Side-chain changes in a minibinder against a Zn-ribbon OB-fold protein

The starting design is an 82-residue minibinder that lays its second strand along a strand of the target, with two helices packing alongside. The target is a Zn-ribbon domain-containing OB-fold protein from Desulfofundulus. All structures and binding outcomes here are computational predictions, and none has been measured.

Target sequence: MSTIEYRRMAVDKLQLHGYRCLDCGSLHPWWEKYCCGRCASRNLERVNFSGRARVNHLGVVYYPPTEFKGEEPYILAELKLEEGMLISGRMVKMPLDELAVGDEVRATIRRIKLGDEGEIYYGIKFEKAGS

Starting binder: HREVRIRLSREEVEGFRRFLRFIRSEQPGAKRDRIFIRIRGVDFRVSLEGKGEVLIRADKPPSEEALRVLLRIIFHQVRLFQ

Backbone model:
Amino acid sequence: MSTIEYRRMAVDKLQLHGYRCLDCGSLHPWWEKYCCGRCASRNLERVNFSGRARVNHLGVVYYPPTEFKGEEPYILAELKLEEGMLISGRMVKMPLDELAVGDEVRATIRRIKLGDEGEIYYGIKFEKAGS
Amino acid sequence: HREVRIRLSREEVEGFRRFLRFIRSEQPGAKRDRIFIRIRGVDFRVSLEGKGEVLIRADKPPSEEALRVLLRIIFHQVRLFQ
């Protein structure tokens, strides 16, 4: 597996961005860059998001028997960006009791490891704001 | 019924496999073909089946909101890894 290919994809994802439809005003994630999913317009403008968000829902990843009883479970959160779009965010490792619905979080760039081959590249995770 | 099946495109299958690989690198005990995630008090099992389907099982009947949140989280991650 090519490390160069993974690094190029990670760089494309290091800027938290999406697209605003100039005809209807809706916001779309980076993979919807050619056509507005709401009104079918092709008139889209790239928007760079600040990276600030609030936790809307928590998804706690666990394994049977449940591992989230531990101090630092893996958390996939539904986040509402300050710009108004919902996304799914990967949280940095943190104690579950230190994160709640409504908390402010911010995007941060972290090195990530993929698979058994140990491929490493950068990606966006979220951390509590004001830490 | 506590079971939902969703057909994936070829790109979505690949994205799901990459997403599971990422989870496995974050949690070494993670399975190659499934993820377990708790949302709004419901324990979900999300697995990739052999014919390009995702099977979702819940430990109890989920609210429509819990299922909607699960789908947004999972498919956002799948798209992120495509």

Binder Phe36 and Arg38 form backbone hydrogen bonds with target Tyr62 and Val60. The first helix covers target Tyr74 and Leu76, while the second runs from target His57 past Ser88 to Trp30 and Trp31. Each step mutates the binder and is compared with the parent sequence, the best design so far.

Step 1 makes Ile23→Leu in the first helix and Gln27→Met in the following loop. Both original residues touch target Tyr74, and Gln27 also hydrogen-bonds to target Tyr63. Predicted binding is stronger, and both mutations enter the parent sequence. Leu23 keeps its contact, while Met27 gives up the hydrogen bond and packs against target Val61, Tyr63 and Tyr74. A flexible nonpolar chain probably suits this aromatic patch, although Leu23 may share the credit.

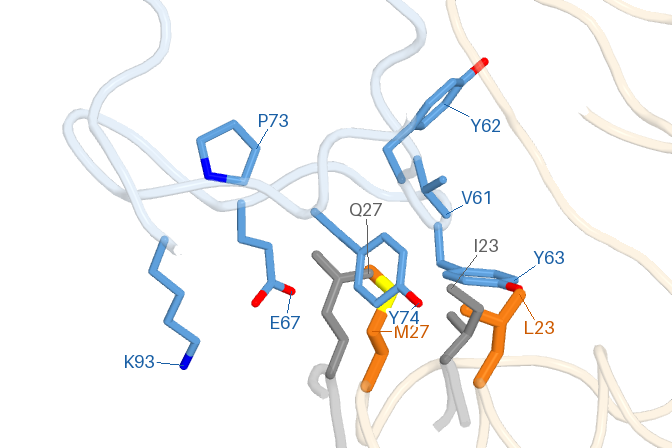
Gln27→Met and Ile23→Leu near target Val61, Tyr63 and Tyr74, with old side chains gray, new ones orange and target residues blue. In every panel, a dashed line is a polar contact in that particular model; only those that persist from model to model count as bonds in the text.

Step 2 combines Lys31→Leu, Arg34→Tyr, Phe36→Val and Glu65→Gln. Lys31 and the Arg34 backbone contact target Tyr63, Phe36 covers target Tyr62 through Pro64, and Glu65 hydrogen-bonds to target His57. Predicted binding is essentially unchanged, so the parent stays. Leu31 loses contact, Tyr34 meets target Pro64, and Gln65 keeps its hydrogen bond. Val36 covers less surface but preserves the strand pairing, suggesting that the backbone matters more here than the ring.

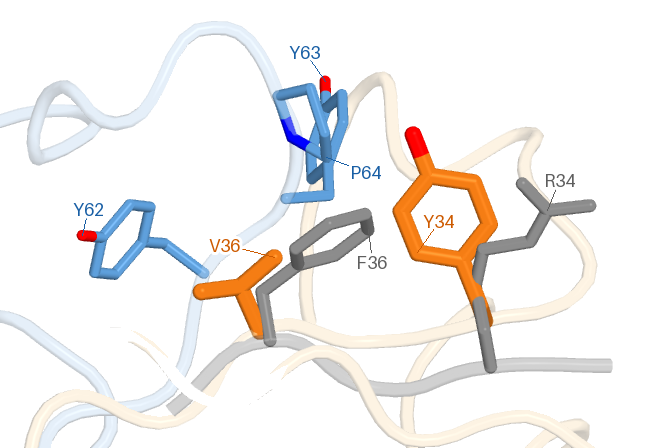
Phe36→Val and Arg34→Tyr beside target Tyr62, Tyr63 and Pro64.

Step 3 introduces Met27→Pro, Phe36→Tyr, Ile37→Met and His76→Gln. Met27 and Phe36 lie against the patch around target Tyr63, Ile37 against target Gly59 and Val61, and His76 against target Trp31, Ile87 and Ser88. The result is a large predicted loss, and the set is discarded. Tyr36 keeps the strand pairing and Gln76 adds hydrogen bonds, but Pro27 and Met37 both leave target Val61, and Pro27 also leaves target Tyr74. Poorer nonpolar packing is a plausible cause.

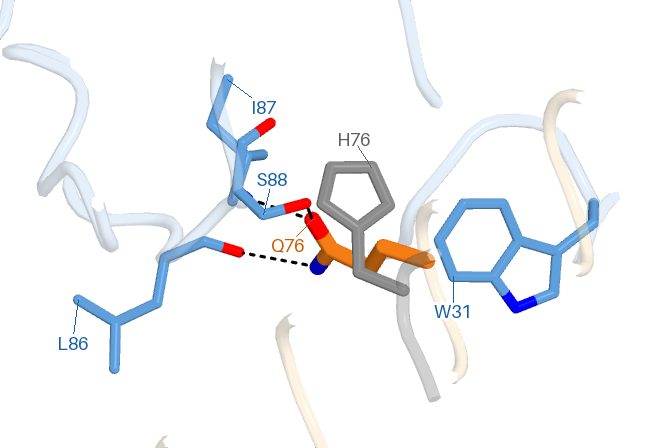
His76→Gln beside target Trp31, Leu86, Ile87 and Ser88.

Step 4 pairs Lys31→Gly with Phe36→Tyr, at loop and strand positions that both touch target Tyr63. Predicted binding holds steady, and the parent is retained. Gly31 only grazes the target, while Tyr36 reproduces the phenylalanine's contacts. The lysine therefore seems dispensable, and Tyr36 is unlikely to explain the previous step.

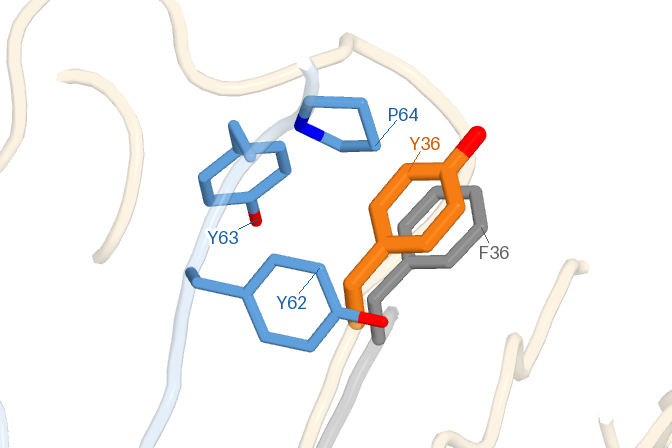
Phe36→Tyr against target Tyr62, Tyr63 and Pro64.

Step 5 makes Lys31→Leu, Ile35→Val, Phe36→Leu and Arg72→Glu. Besides the two positions against target Tyr63, this alters Ile35, which rests on target Val61, and Arg72, which forms a salt bridge with target Glu78. There is no appreciable predicted change, and nothing is kept. Leu31 touches target Pro64, Val35 retains its contact, and Leu36 stays paired. Glu72 hardly reaches the target, so the salt bridge appears to contribute little, perhaps because water competes for the charges.

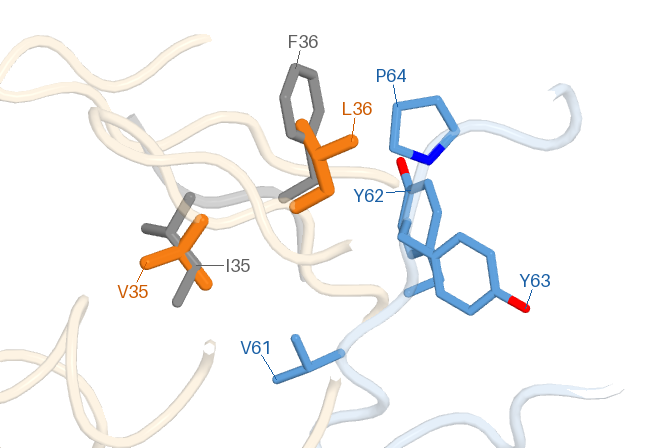
Phe36→Leu and Ile35→Val along target Val61 through Pro64.

In step 6 the mutations are Phe19→Gln and Asp43→Asn. Phe19 packs from the first helix onto target Leu76, and Asp43 from the third strand onto target Tyr62. Predicted binding is much weaker, and both are dropped. Asn43 keeps its contact, but Gln19 has no stable partner, and the binder shifts, drawing Leu23 and Glu26 off target Tyr74. Replacing a hydrophobic anchor with an amide is the likelier cause, though it is not tested alone.

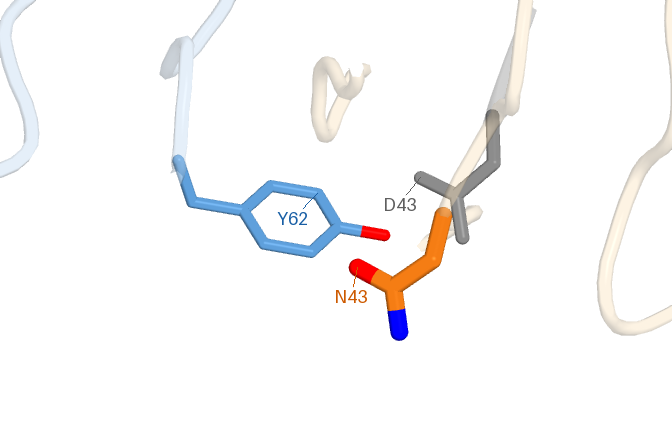
Asp43→Asn next to target Tyr62.

Step 7 tries Arg40→Leu and Ile73→Trp. The loop residue Arg40 hydrogen-bonds to target His57, and Ile73 in the second helix touches target Leu76. The pair is predicted to impair binding severely and is set aside. Leu40 still touches the histidine but cannot hydrogen-bond through its side chain. Trp73 extends to target Val61, while Phe19 and Gln77 lose target Leu76, so the bulky ring may be crowding its neighbors.

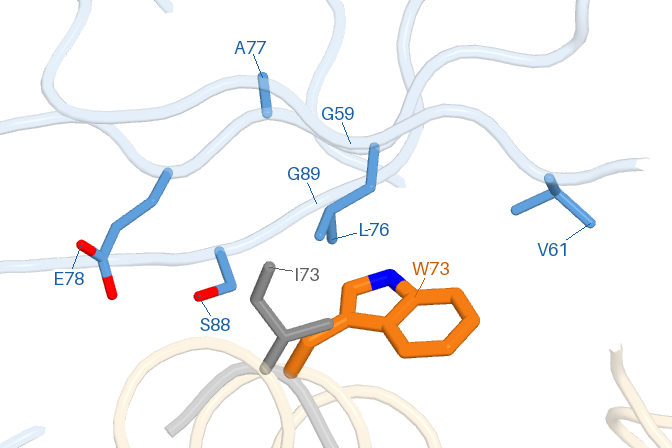
Ile73→Trp among target Val61, Leu76, Glu78 and Ser88.

Step 8 brings together Ile37→Thr, Glu65→Arg, Ile73→Glu and Gln82→Ala. Ile37 covers target Gly59 and Val61, Glu65 meets target His57, Ile73 contacts target Leu76, and the terminal Gln82 has no regular partner. Predicted binding falls sharply, and the parent stands. No reliable bound arrangement emerges, so new contacts cannot be assigned. Putting polar groups in place of both isoleucines could well disrupt the hydrophobic center of the interface.

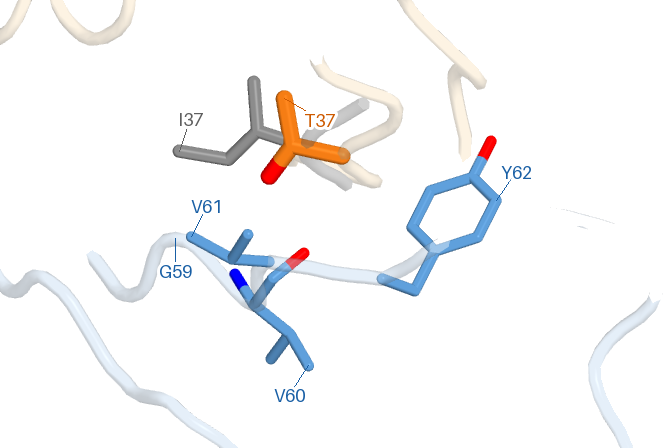
Ile37→Thr near target Gly59 through Tyr62, with the variant overlaid on the parent's pose.

Step 9 consists of Gly29→Ile, where the loop brushes target Tyr63, and Ile35→Thr, where the strand rests on target Val61. A large predicted loss follows, and neither is adopted. The binder sits differently, with neither new residue in steady contact. Since valine is tolerated at position 35, threonine's polarity may be the trouble, or the loop may need glycine's flexibility.

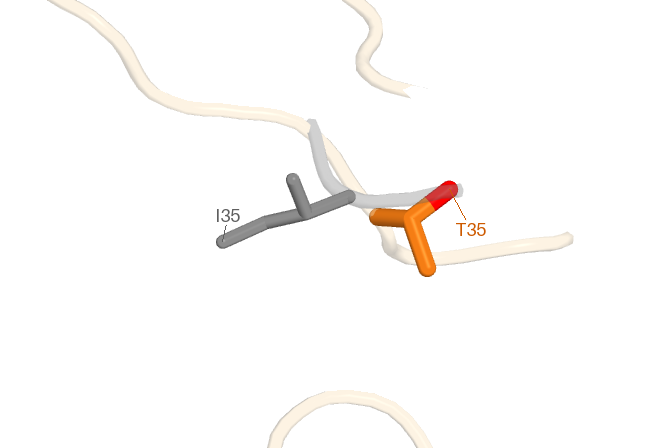
Ile35→Thr, with the parent binder overlaid on the variant's pose and no target residue near enough to draw.

Step 10 changes the second helix with Val69→Arg and Ile73→Met. Val69 lies against target His57 and Glu78, and Ile73, one turn along, against target Leu76. Predicted binding is far weaker, leaving the parent in place. The complex is too uncertain to show contacts. This closely packed helix face may lack room for longer side chains, even an arginine that could in principle pair with the target glutamate.

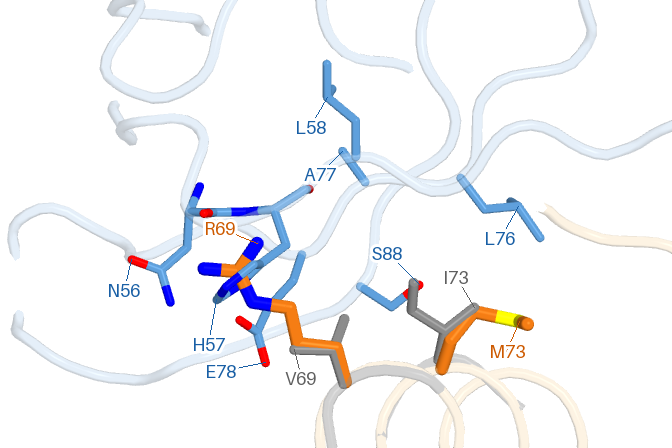
Ile73→Met and Val69→Arg near target His57, Leu76 and Glu78, with the variant overlaid on the parent's pose.

Step 11 makes Ser25→Arg, Ile37→Val, Arg72→Lys and Leu80→Met. Ser25 skims target Lys113, Ile37 packs on target Gly59 and Val61, Arg72 pairs with target Glu78, and Leu80 touches target Lys13 and Trp30. These mutations are predicted to impair binding greatly and are not retained. The binder shifts, and Lys72 and Met80 make only glancing contacts. Arg25 brings positive charge close to target Lys113, and Val37 no longer reaches target Val61, so repulsion and lost packing may both contribute.

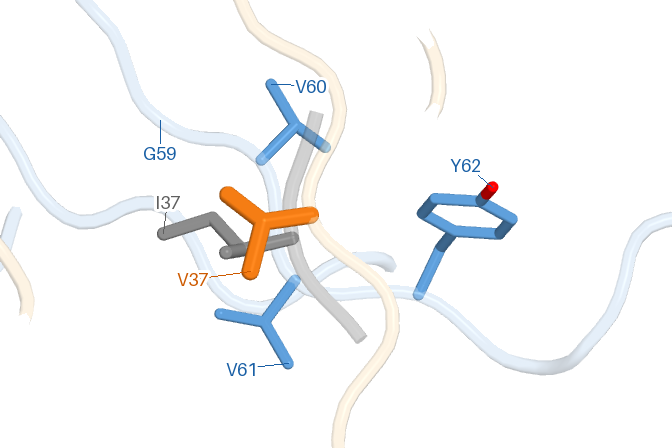
Ile37→Val beside target Gly59, Val60, Val61 and Tyr62.

Step 12 combines Lys31→Gly, Val69→Ala, His76→Gln and Arg79→Lys. Lys31 touches target Tyr63, Val69 target His57 and Glu78, and both His76 and Arg79 target Trp31, with His76 also bonding to the backbone of target Ser88. The outcome is a predicted gain, and all four join the parent sequence. Gly31 has little contact, and Ala69 keeps both partners with less bulk. Gln76 adds a hydrogen bond to the target Ser88 side chain, and Lys79 lies against both target Trp30 and Trp31. The second helix may now seat better, but no single mutation can be credited, and Gln76 also featured in the loss at step 3.

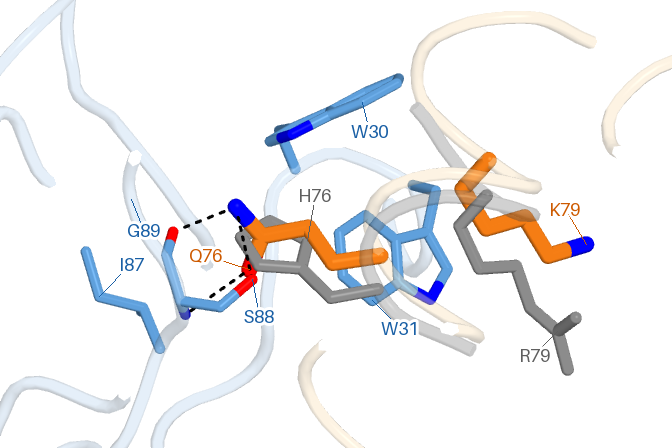
His76→Gln and Arg79→Lys near target Trp30, Trp31 and Ser88.

Step 13 introduces Arg21→Phe, Arg34→Trp, Arg38→Ile and Ala69→Asn. Arg21 touches target Met1, the backbones of Arg34 and Arg38 bond to target Tyr63 and Val60, and Ala69 faces target His57 and Glu78. Predicted binding drops steeply, so the set is abandoned. With no dependable pose, the cause is unclear. Asn69 may fit poorly where small nonpolar residues have served, and exchanging three arginines for hydrophobic residues also alters the surface considerably.

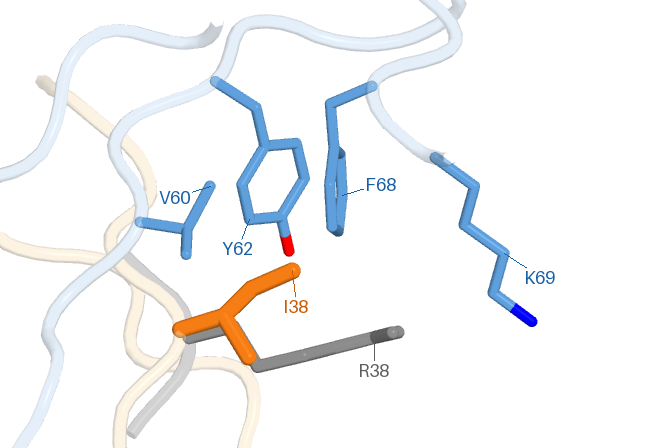
Arg38→Ile near target Val60, Tyr62 and Phe68, with the variant overlaid on the parent's pose.

Step 14 makes Arg34→Leu, Phe36→Ile, Ile39→Val and Arg72→Leu. The first three line the strand, contacting target Tyr63, Tyr62 and His57 respectively, while Arg72 bridges to target Glu78 and packs on target Leu86 and Ile87. Predicted binding is about the same, and the parent carries on. Leu34 touches target Pro64, Ile36 stays paired, and Val39 keeps its partner. Leu72 preserves the packing without the charge, again suggesting that the salt bridge is optional.

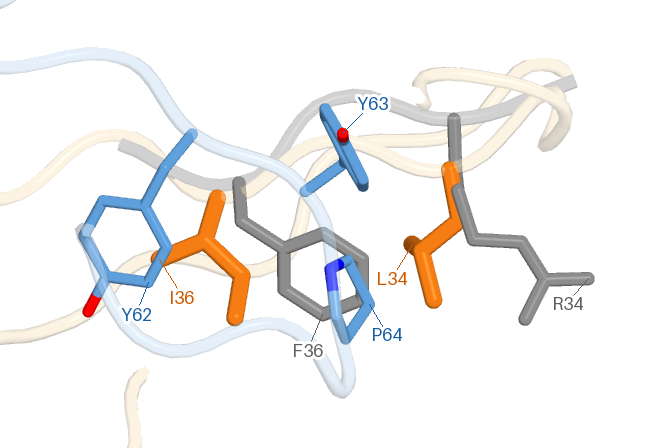
Phe36→Ile and Arg34→Leu against target Tyr62, Tyr63 and Pro64.

Step 15 pairs Arg21→Met with Gln76→Pro. Arg21 lies against target Met1, while Gln76 packs on target Trp31 and hydrogen-bonds to target Ser88. The predicted loss is large, and both are rejected. The binder shifts, Met21 loses contact, and Pro76 scarcely meets the serine. Proline cannot supply glutamine's hydrogen bonds and tends to distort a helix, making it the stronger suspect.

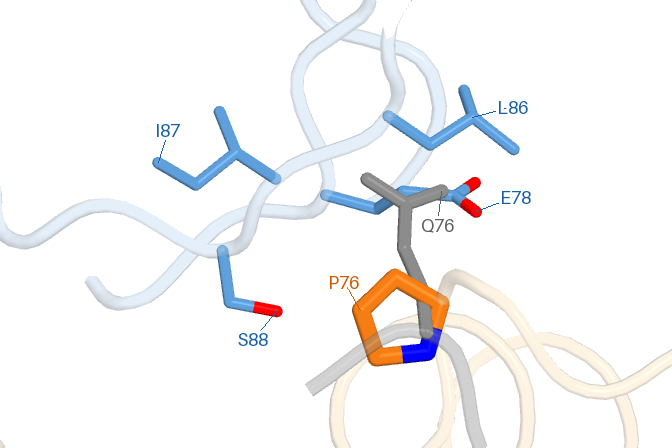
Gln76→Pro near target Leu86, Ile87 and Ser88, with the parent binder overlaid on the variant's pose.

Step 16 comprises Arg21→Lys, Glu26→Ser, Glu65→Arg and Phe81→Leu. Arg21 contacts target Met1, and Glu26 packs on target Tyr74 and forms a salt bridge with target Arg90. Glu65 and Phe81 lightly touch target His57 and Tyr6, respectively. Predicted binding is much weaker, and the parent is kept. Lys21 loses its partner, Arg65 packs on the histidine, and Leu81 grazes target Arg90. Ser26 keeps the tyrosine contact but loses the salt bridge, which may matter, although every variant that replaces Arg21 or carries Arg65 also fares poorly.

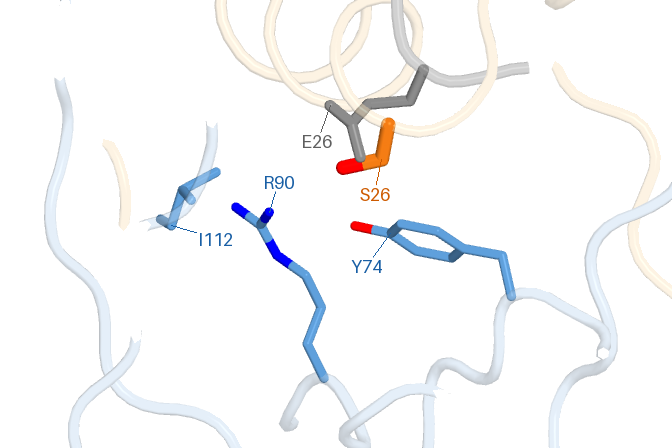
Glu26→Ser near target Tyr74, Arg90 and Ile112.

Step 17 makes Ile39→Leu, Arg72→Ser, Leu80→Met and Gln82→Asn. Ile39 touches target His57, Arg72 pairs with target Glu78, Leu80 brushes target Lys13 and Trp30, and Gln82 has no lasting contact. Predicted binding stays level, and none is carried forward. Leu39 moves to target Leu58 and Gly59, Ser72 hydrogen-bonds to target Glu78, and Asn82 skims target Tyr121. Met80 packs broadly, reaching target Trp30, Trp31, Ile87 and Ile124. The contacts do not explain why this extra packing yields no net predicted gain.

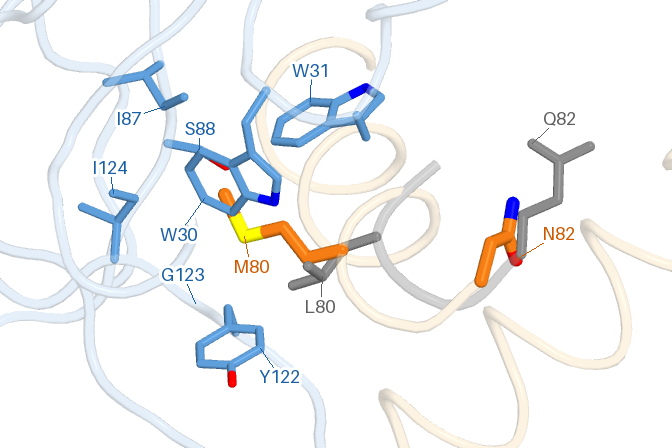
Leu80→Met and Gln82→Asn near target Trp30, Trp31, Ile87 and Ile124.

The best design overall comes from step 12 and carries Ile23→Leu, Gln27→Met, Lys31→Gly, Val69→Ala, His76→Gln and Arg79→Lys. Its interface is modelled with confidence, and its predicted binding is far stronger than that of the starting design.

Final binder: HREVRIRLSREEVEGFRRFLRFLRSEMPGAGRDRIFIRIRGVDFRVSLEGKGEVLIRADKPPSEEALRALLRIIFQQVKLFQ

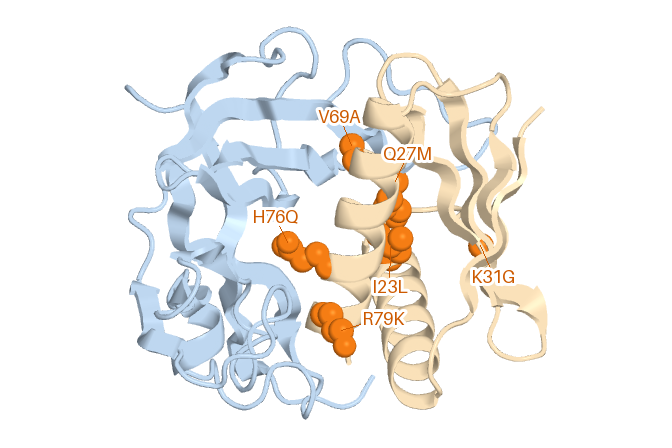
The whole final complex, with the target pale blue, the binder pale orange and side chains that differ from the start as orange spheres.

Against this target, the predictions favor a binder strand paired with target Val60 and Tyr62, supported by nonpolar packing over target Val61, Tyr63, Tyr74 and Leu76. Binder Phe19, Leu23, Met27, Ile37 and Ile73 supply that packing, together with isoleucine or valine at position 35. On the second helix, they favor a small nonpolar residue at 69, a hydrogen-bonding side chain such as glutamine at 76 facing target Ser88, and lysine at 79 against target Trp30 and Trp31. Binder Arg21 and Glu26 appear worth keeping, while positions 31, 34, 36, 39 and 72 accept varied side chains.

The predictions disfavor polar replacements at binder positions 19, 35, 37 and 73, longer side chains at 69 and 73, proline at 27 or 76, and positive charge beside target Lys113. Even conservative replacements of Ile37 and Ile73 accompany large predicted losses. Because every step changes several residues together, these preferences remain inferences about each position.